# Minibinder mutants against the mitochondrial 10 kDa heat shock protein

Target, the mitochondrial 10 kDa heat shock protein: MAKAFRKFLPMFDRVLVERFSAETVTKGGIMIPEKSQGKVLQATVVAVGPGTTNKNGAVTPVSVTVGEKVLLPEYGGTKVVLDDKDYFLFRDADILGKYVE

Starting binder, 94 residues: SPELEEDIRELREDIRQFRGNFRMGMRILAMALAVILEAIERPGENPRRDLREAIQLFQIRVKLFLEFMEKLLRAIIEAIRDVATGGRRRRRRQ

Structure prediction before any mutation:
Amino acid sequence: MAKAFRKFLPMFDRVLVERFSAETVTKGGIMIPEKSQGKVLQATVVAVGPGTTNKNGAVTPVSVTVGEKVLLPEYGGTKVVLDDKDYFLFRDADILGKYVE
Amino acid sequence: SPELEEDIRELREDIRQFRGNFRMGMRILAMALAVILEAIERPGENPRRDLREAIQLFQIRVKLFLEFMEKLLRAIIEAIRDVATGGRRRRRRQ
């Protein structure tokens, strides 16, 4: 198990993400709406929790996997600082969508 | 009675859900403590920052764990009350 994964295993249905930088968004061709200036809403999933145990006793996993690009809501999330870099923790259900190829 | 059997099933399901999430959450907390111990025993280039970050992550995890466990315990308490009082009659009054 990688050390980064062990450090960042989120609780339950939480997902740890890294927001795109302004430079990364420009290079990737993803446009940021002007009213969202100062906060990038695109992010890459860097860690996922195991999900939650439902009433049937089965685990419902999170809907995203490490490496996927996602669209975040404008509000919410908990800031987490690791190695002096900002990451954000969101509920899986609050992630607005993922970019697919 | 069919109502009692339904109330007991709901209680069983809620207990099963609590036990599964408690076990999973405790494993993650134990791993988080192991990360703190590793930061103490094998310090990197910035040991004070590394320890502060590991402790902060542990605190966030504990908060989430306690909040979710409290919610699930409340569901169990409600289910127990339903078994004891015939639940549907009480809910219809409100």

Every structure and every effect on binding here is a computational prediction, and none has been measured.

Mutant 1. L29F and D50R are made in the starting binder, the first baseline. Leu29, on helix 1, rests against target Met11, and Asp50, on helix 2, sits near the like-charged target Asp83. Swapped into the baseline, the pair is predicted to impair binding severely. The model cannot place this binder reliably. Arginine would seem to suit an acidic neighbor, so crowding of Met11 by the new ring is one possibility, but the effects cannot be separated.

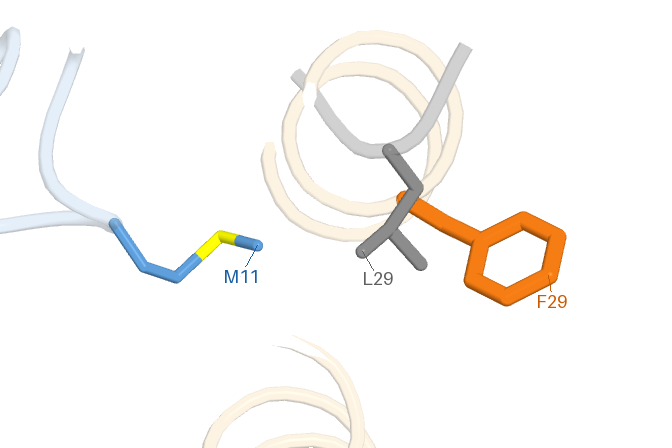
L29F beside target Met11, with the mutant laid onto the baseline's pose, the old side chain in gray, the new one in orange and target residues in blue. Throughout, dashed lines are the polar contacts of just the one model drawn; the text follows the consensus of the predictions, so the two can differ.

Mutant 2. G20H and I60N alter helix 1 Gly20, which grazes target Thr53, and helix 2 Ile60, which lightly meets target Thr78, Val80 and Leu89. Per the model, binding moves sharply downward, and no dependable bound arrangement emerges. Histidine may not fit where glycine did, or polar asparagine may be poorly suited to a largely nonpolar patch.

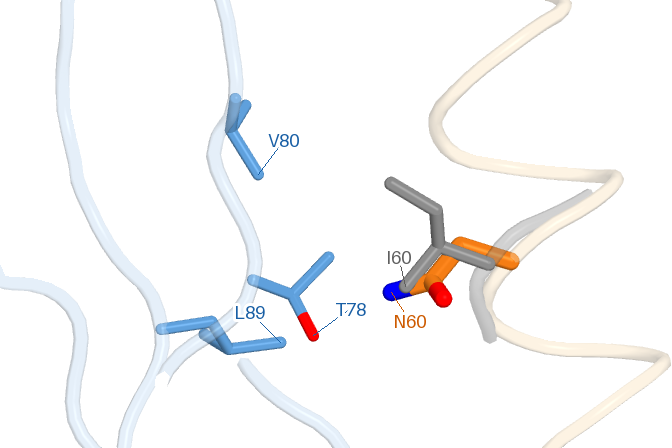
I60N near target Thr78, Val80 and Leu89, overlaid on the baseline's pose.

Mutant 3. N21I and V35D both fall on helix 1. Asn21 lies against target Thr53 and hydrogen-bonds to its backbone, while Val35 only brushes target Lys7. Assuming the binder acquires both, the complex is expected to be far less stable. Its geometry is too uncertain to read. Isoleucine's side chain cannot hydrogen-bond, and aspartate is a poor helix former, so either could contribute.

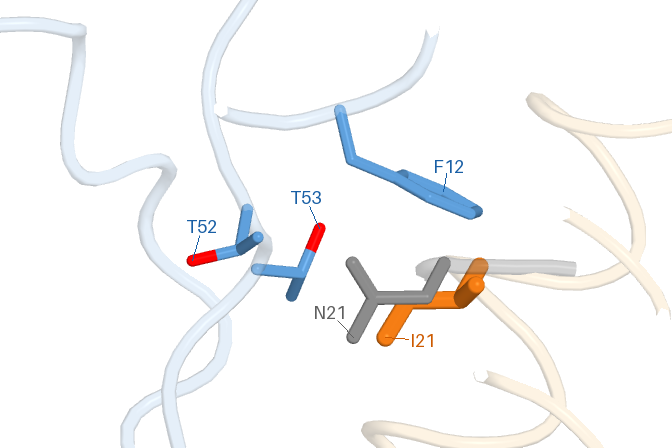
N21I near target Phe12, Thr52 and Thr53, overlaid on the baseline's pose.

Mutant 4. Q17K and F68H involve both helices. Gln17 hydrogen-bonds to the backbone of target Thr53 and lies along Asn54 and Lys55; Phe68 covers target Phe12 and Thr52. If both mutations are made, the binder is predicted to bind much worse. Lys17 keeps only Asn54, His68 keeps only Phe12, and binder Asp14 loses its salt bridge to target Lys55. Loosening at neighboring sites may add up, though neither mutation can be singled out.

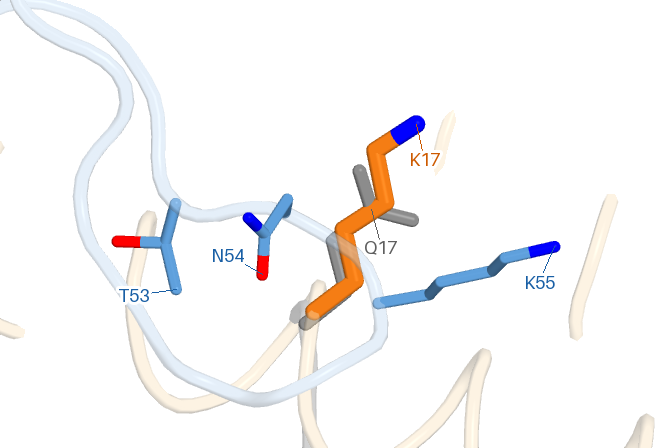
Q17K with target Thr53, Asn54 and Lys55.

Mutant 5. D14E and L64F each enlarge a side chain. Asp14, on helix 1, forms a salt bridge with target Lys55, and Leu64, on helix 2, contacts target Met11 and Arg14. Computationally, this binder compares favorably with the baseline, and it becomes the new baseline. Both positions keep their partners. In addition, binder Met24 and Met69 reach target Phe12, and binder Ile60 settles against target Thr78. The helices may sit more snugly, but the credit cannot be divided between the mutations.

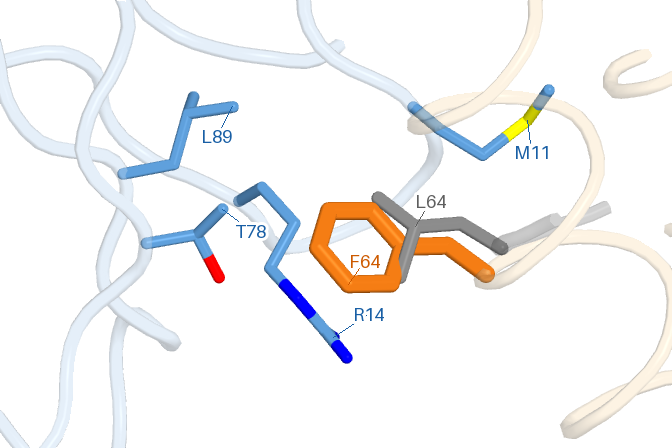
L64F with target Met11, Arg14, Thr78 and Leu89.

Mutant 6. E53D shortens helix 2 Glu53, which touches target Leu82 and hydrogen-bonds to the backbone of Asp83, close to that residue's negative charge. Swapped into the baseline, it makes no appreciable difference to predicted binding. Asp53 keeps the contact and the bond, and is no longer close to the like charge. Binder Arg49 and Arg52 gain salt bridges to target Asp83 and Asp84, respectively, while binder Ile60 leaves target Thr78. These shifts may offset one another, and Glu53 stays.

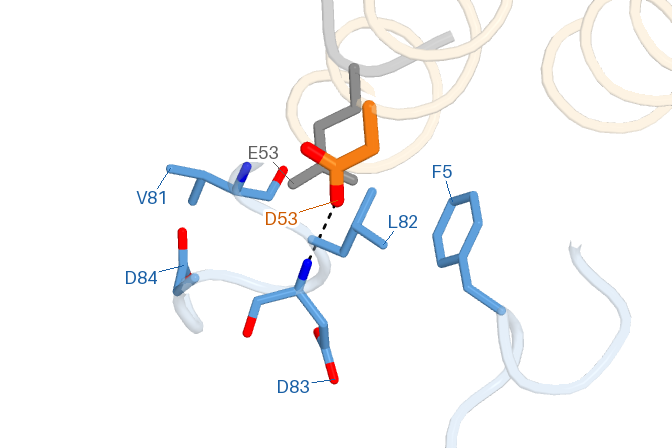
E53D with target Phe5, Val81, Leu82, Asp83 and Asp84.

Mutant 7. R61Q replaces helix 2 Arg61, which lies against target Phe8 and Met11 and hydrogen-bonds to the backbone of Leu9. Per the model, binding moves upward, and the mutation joins the baseline. Gln61 keeps those interactions, touches target Pro10 and adds a hydrogen bond to the Met11 backbone. A neutral amide both donates and accepts hydrogen bonds, which probably suits this loop's exposed backbone. Elsewhere, binder Glu53 gains target Val81 and a bond to the Asp84 backbone, binder Phe64 reaches target Leu89, and binder Leu57 loses target Val80.

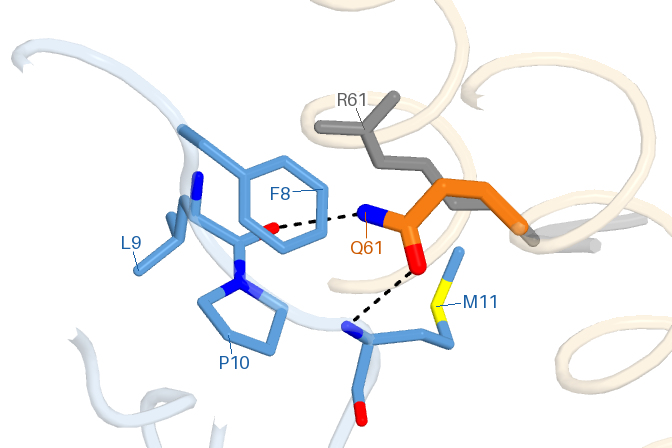
R61Q with target Phe8, Leu9, Pro10 and Met11.

Mutant 8. F65V shrinks helix 2 Phe65, which sits against target Met11 and Phe12. Assuming the binder acquires it, the modelled complex is much less stable. Val65 still touches both residues, but binder Asn21 loses target Phe12, binder Gln61 loses target Pro10, and the salt bridge from binder Glu67 to target Arg14 disappears. Valine likely underfills this hydrophobic site, unsettling the contacts around it.

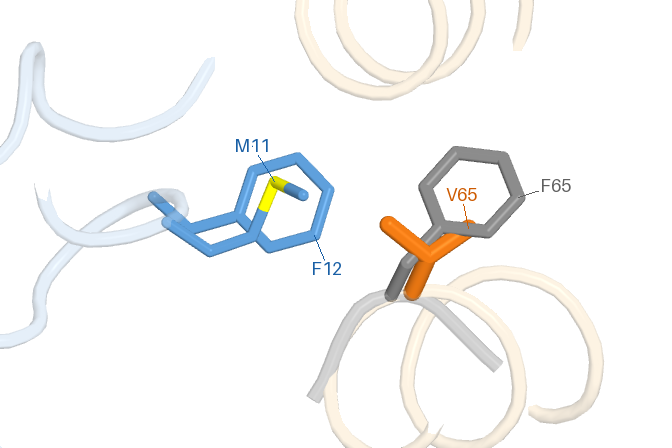
F65V with target Met11 and Phe12.

Mutant 9. I28M and M69P change helix 1 Ile28, nestled among target Leu9, Met11 and Pro50, and helix 2 Met69, which touches target Phe12. If both are made, predicted binding is far worse. Met28 keeps the same partners, whereas Pro69 has no lasting contact with the target. Binder Asn21 also loses target Phe12, and binder Glu53 loses target Val81 and its bond to Asp84. Proline disrupts helices and is the likelier cause, although it is not tested alone.

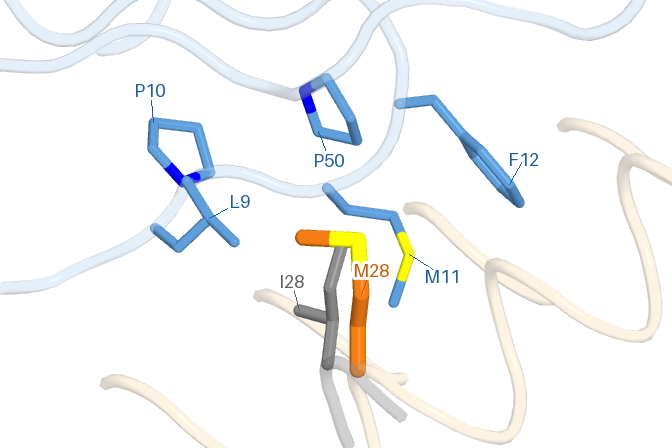
I28M with target Leu9, Pro10, Met11, Phe12 and Pro50.

Mutant 10. E13Q removes the charge from helix 1 Glu13, which only skims target Lys55. Computationally, the mutant binds comparably to the baseline, and it is not kept. Gln13 lies more fully against Lys55, to no evident benefit. A negative charge seems unnecessary here, perhaps because binder Glu14 already pairs with that lysine.

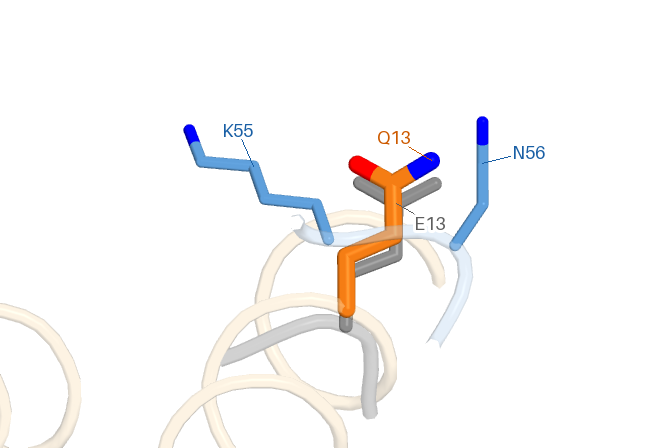
E13Q with target Lys55 and Asn56.

Mutant 11. E38K and Q56H affect helix 1 Glu38, in faint contact with target Met1, and helix 2 Gln56, which touches target Val80 and hydrogen-bonds to the Val81 backbone. Swapped into the baseline, they leave predicted binding essentially unaltered and are not retained. Lys38 still just reaches Met1, while His56 gives up the glutamine's interactions and merely grazes target Lys79. The bond to this target strand appears dispensable, unless the mutations compensate for each other.

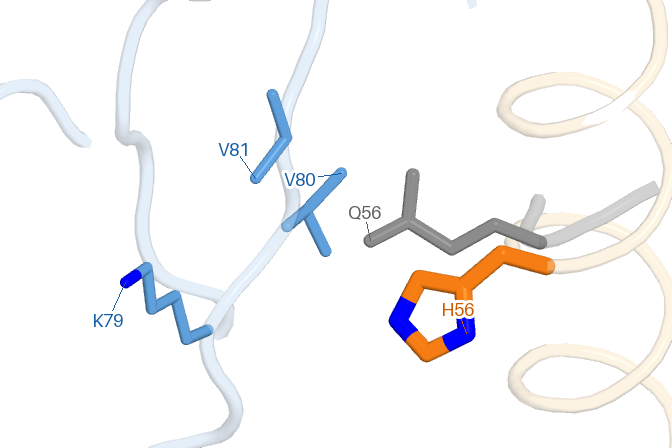
Q56H with target Lys79, Val80 and Val81.

Mutant 12. E53D is now made with Gln61 present. Here Glu53 touches target Val81 and Leu82 and hydrogen-bonds to the backbones of Asp83 and Asp84, near both acidic side chains. Per the model, binding moves neither up nor down, so the baseline stands. Asp53 retains only Leu82 and the bond to Asp83, while binder Val35 and Leu57 pick up target Ala4. Reduced repulsion may balance the shorter reach.

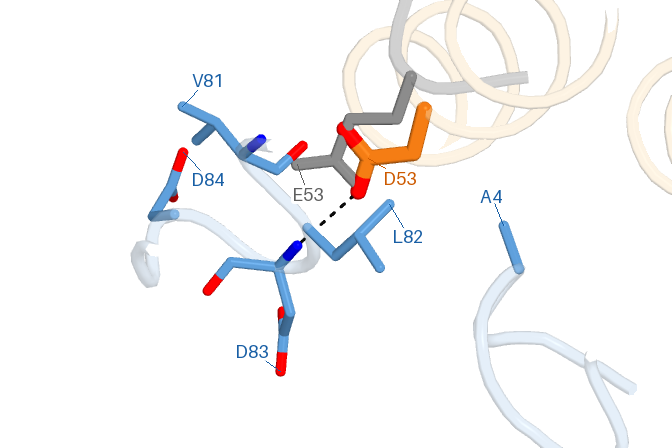
E53D with target Ala4, Val81, Leu82, Asp83 and Asp84.

Mutant 13. F68E puts an acid in place of helix 2 Phe68, which contacts target Phe12 and Thr52. Assuming the binder acquires it, the complex is expected to be about as stable as before, and Phe68 stays. Glu68 loses Thr52 but still meets Phe12. The position may be exposed enough to accommodate a charge, and losing Thr52 seems insufficient by itself to explain mutant 4.

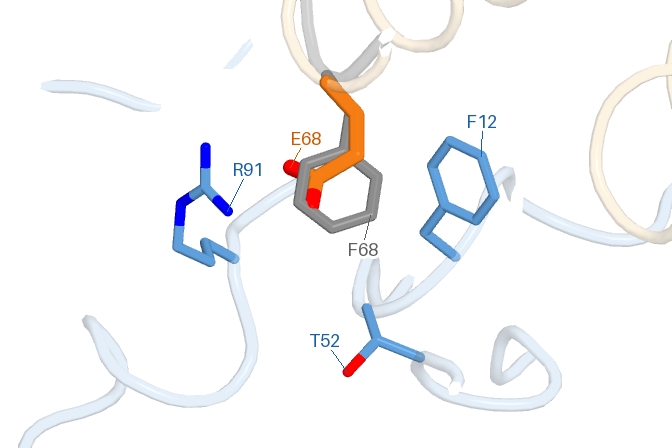
F68E with target Phe12, Thr52 and Arg91.

Mutant 14. F64L restores the original leucine in place of Phe64, which now touches target Met11, Arg14, Thr78 and Leu89. If it is made, the binder is predicted to bind about equally well, and Phe64 is retained. Leu64 reaches only Met11 and Arg14, and binder Glu67 loses its salt bridge to Arg14. The ring's extra reach seems optional with Glu14 and Gln61 present, which cautions against crediting it alone for mutant 5.

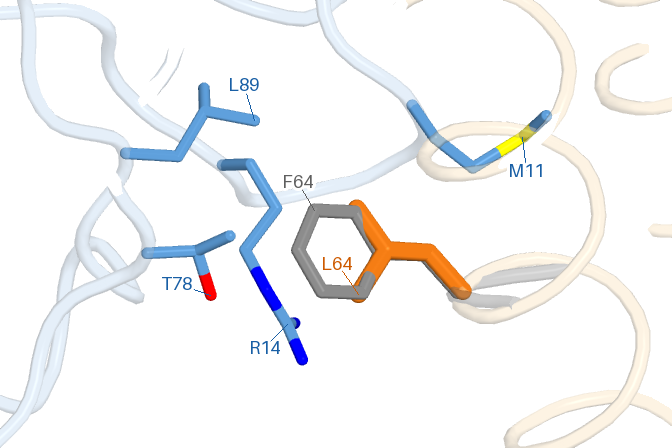
F64L with target Met11, Arg14, Thr78 and Leu89.

Mutant 15. F64W puts a larger ring at the same site, where Phe64 meets target Met11, Arg14, Thr78 and Leu89. Computationally, this binder compares unfavorably with the baseline. Trp64 loses Thr78, binder Glu53 loses its bond to the target Asp84 backbone, and binder Glu67 loses its salt bridge to target Arg14. Leucine also gives up Thr78 and that bridge without penalty, so excess bulk is the more plausible explanation.

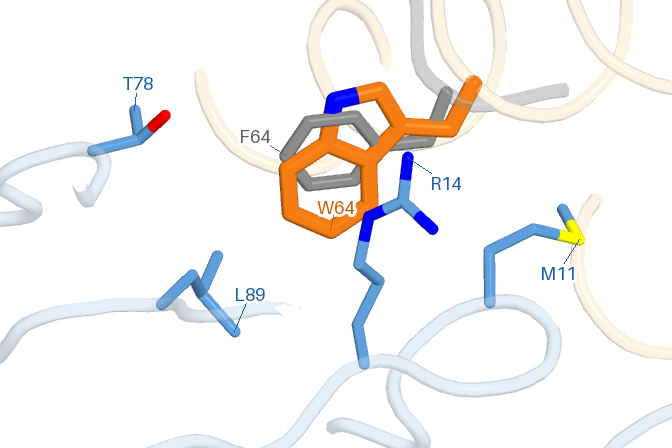
F64W with target Met11, Arg14, Thr78 and Leu89.

Mutant 16. E38D and R42H alter helix 1 Glu38, which brushes target Met1, and Arg42, a loop residue with no persistent target contact. Swapped into the baseline, they have no clear effect on predicted binding and are not kept. Neither new side chain holds on to the target, so both positions probably lie outside the working interface.

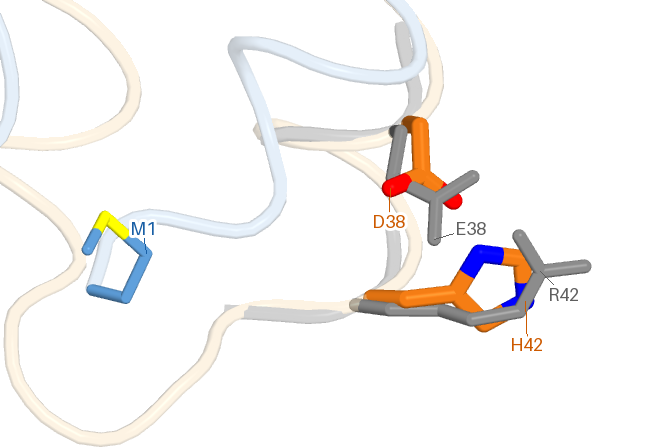
E38D and R42H, shown with target Met1.

Mutant 17. Q17K, this time alone, replaces the glutamine that hydrogen-bonds to the target Thr53 backbone and lies along Asn54 and Lys55. Per the model, binding stays about level, and Gln17 remains. Lys17 loses the bond but keeps both other contacts. Binder Val35 and Glu38 engage target Lys7, the latter through a salt bridge, which may compensate. The drop in mutant 4 could therefore reflect His68, the combination or that earlier baseline.

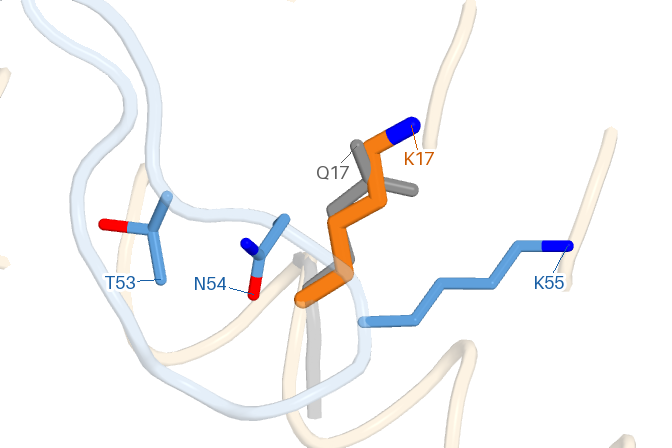
Q17K with target Thr53, Asn54 and Lys55.

Mutant 18. E53Y exchanges Glu53, which touches target Val81 and Leu82 and bonds to the Asp83 and Asp84 backbones, for a neutral aromatic. Assuming the binder acquires it, the modelled complex is about as stable as before, so it is not adopted. Tyr53 contacts target Ala2, Val81, Leu82 and Asp83, and hydrogen-bonds to both the backbone and side chain of Asp83. Binder Val35 and Leu57 gain target Ala4. These gains may be offset at target Asp84, which loses its bond to position 53 and its salt bridge to binder Arg49.

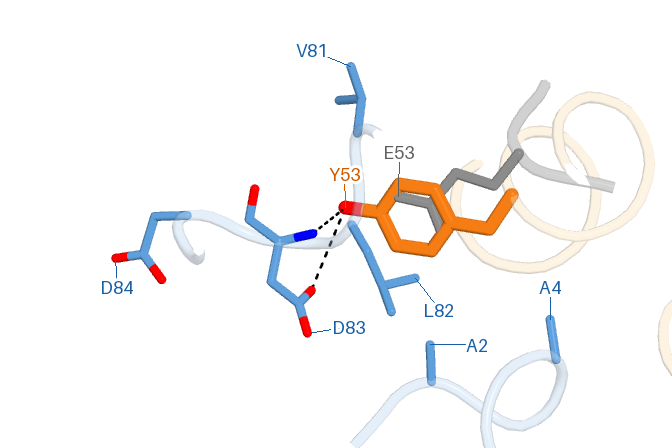
E53Y with target Ala2, Ala4, Val81, Leu82, Asp83 and Asp84.

Mutant 19. E13D shortens Glu13, which is in marginal contact with target Lys55. If it is made, the binder is expected to bind about as well, and the baseline is unchanged. Asp13 rests against Lys55, and binder Glu10 gains a salt bridge to it. Further pairing with this lysine apparently adds little.

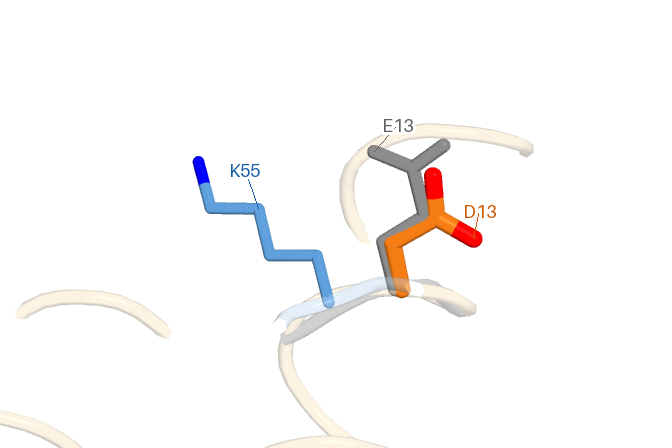
E13D with target Lys55.

The best design overall is mutant 7, carrying D14E, R61Q and L64F. It is predicted to bind far better than the starting binder, with a confidently modelled interface.

Final sequence: SPELEEDIRELREEIRQFRGNFRMGMRILAMALAVILEAIERPGENPRRDLREAIQLFQIQVKFFLEFMEKLLRAIIEAIRDVATGGRRRRRRQ

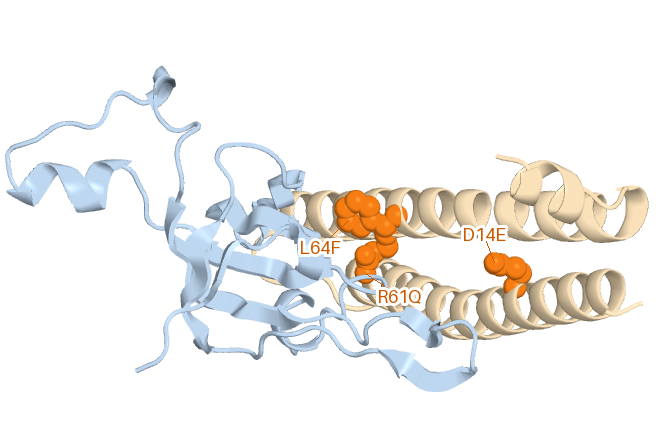
The whole final complex, with the target in pale blue, the binder in pale orange and the side chains that differ from the start as orange spheres.

The predictions favor a binder that covers the target loop from Phe8 to Phe12 with hydrophobic side chains while hydrogen-bonding to its backbone. The clearest single-mutation evidence supports glutamine at binder position 61, bonding to target Leu9 and Met11, and a large hydrophobe such as phenylalanine at 65, against target Met11 and Phe12. Position 64, beside target Met11 and Arg14, takes phenylalanine or leucine.

Binder Ile28, Leu29, Ile60 and Met69 extend the nonpolar surface, Asn21 bonds to the target Thr53 backbone, and an acid at 14 pairs with target Lys55. These are sensible to keep, although they are changed only in paired mutations. Binder positions 13, 17, 38, 42, 53, 56 and 68 tolerate at least some substitutions, and extra contacts at the margins bring no predicted gain.

The predictions argue against valine at 65 and tryptophan at 64. Less certainly, they also disfavor proline at 69, a polar residue at 60, added bulk at 20 or 29, loss of the amide at 21, and the Lys17 and His68 combination.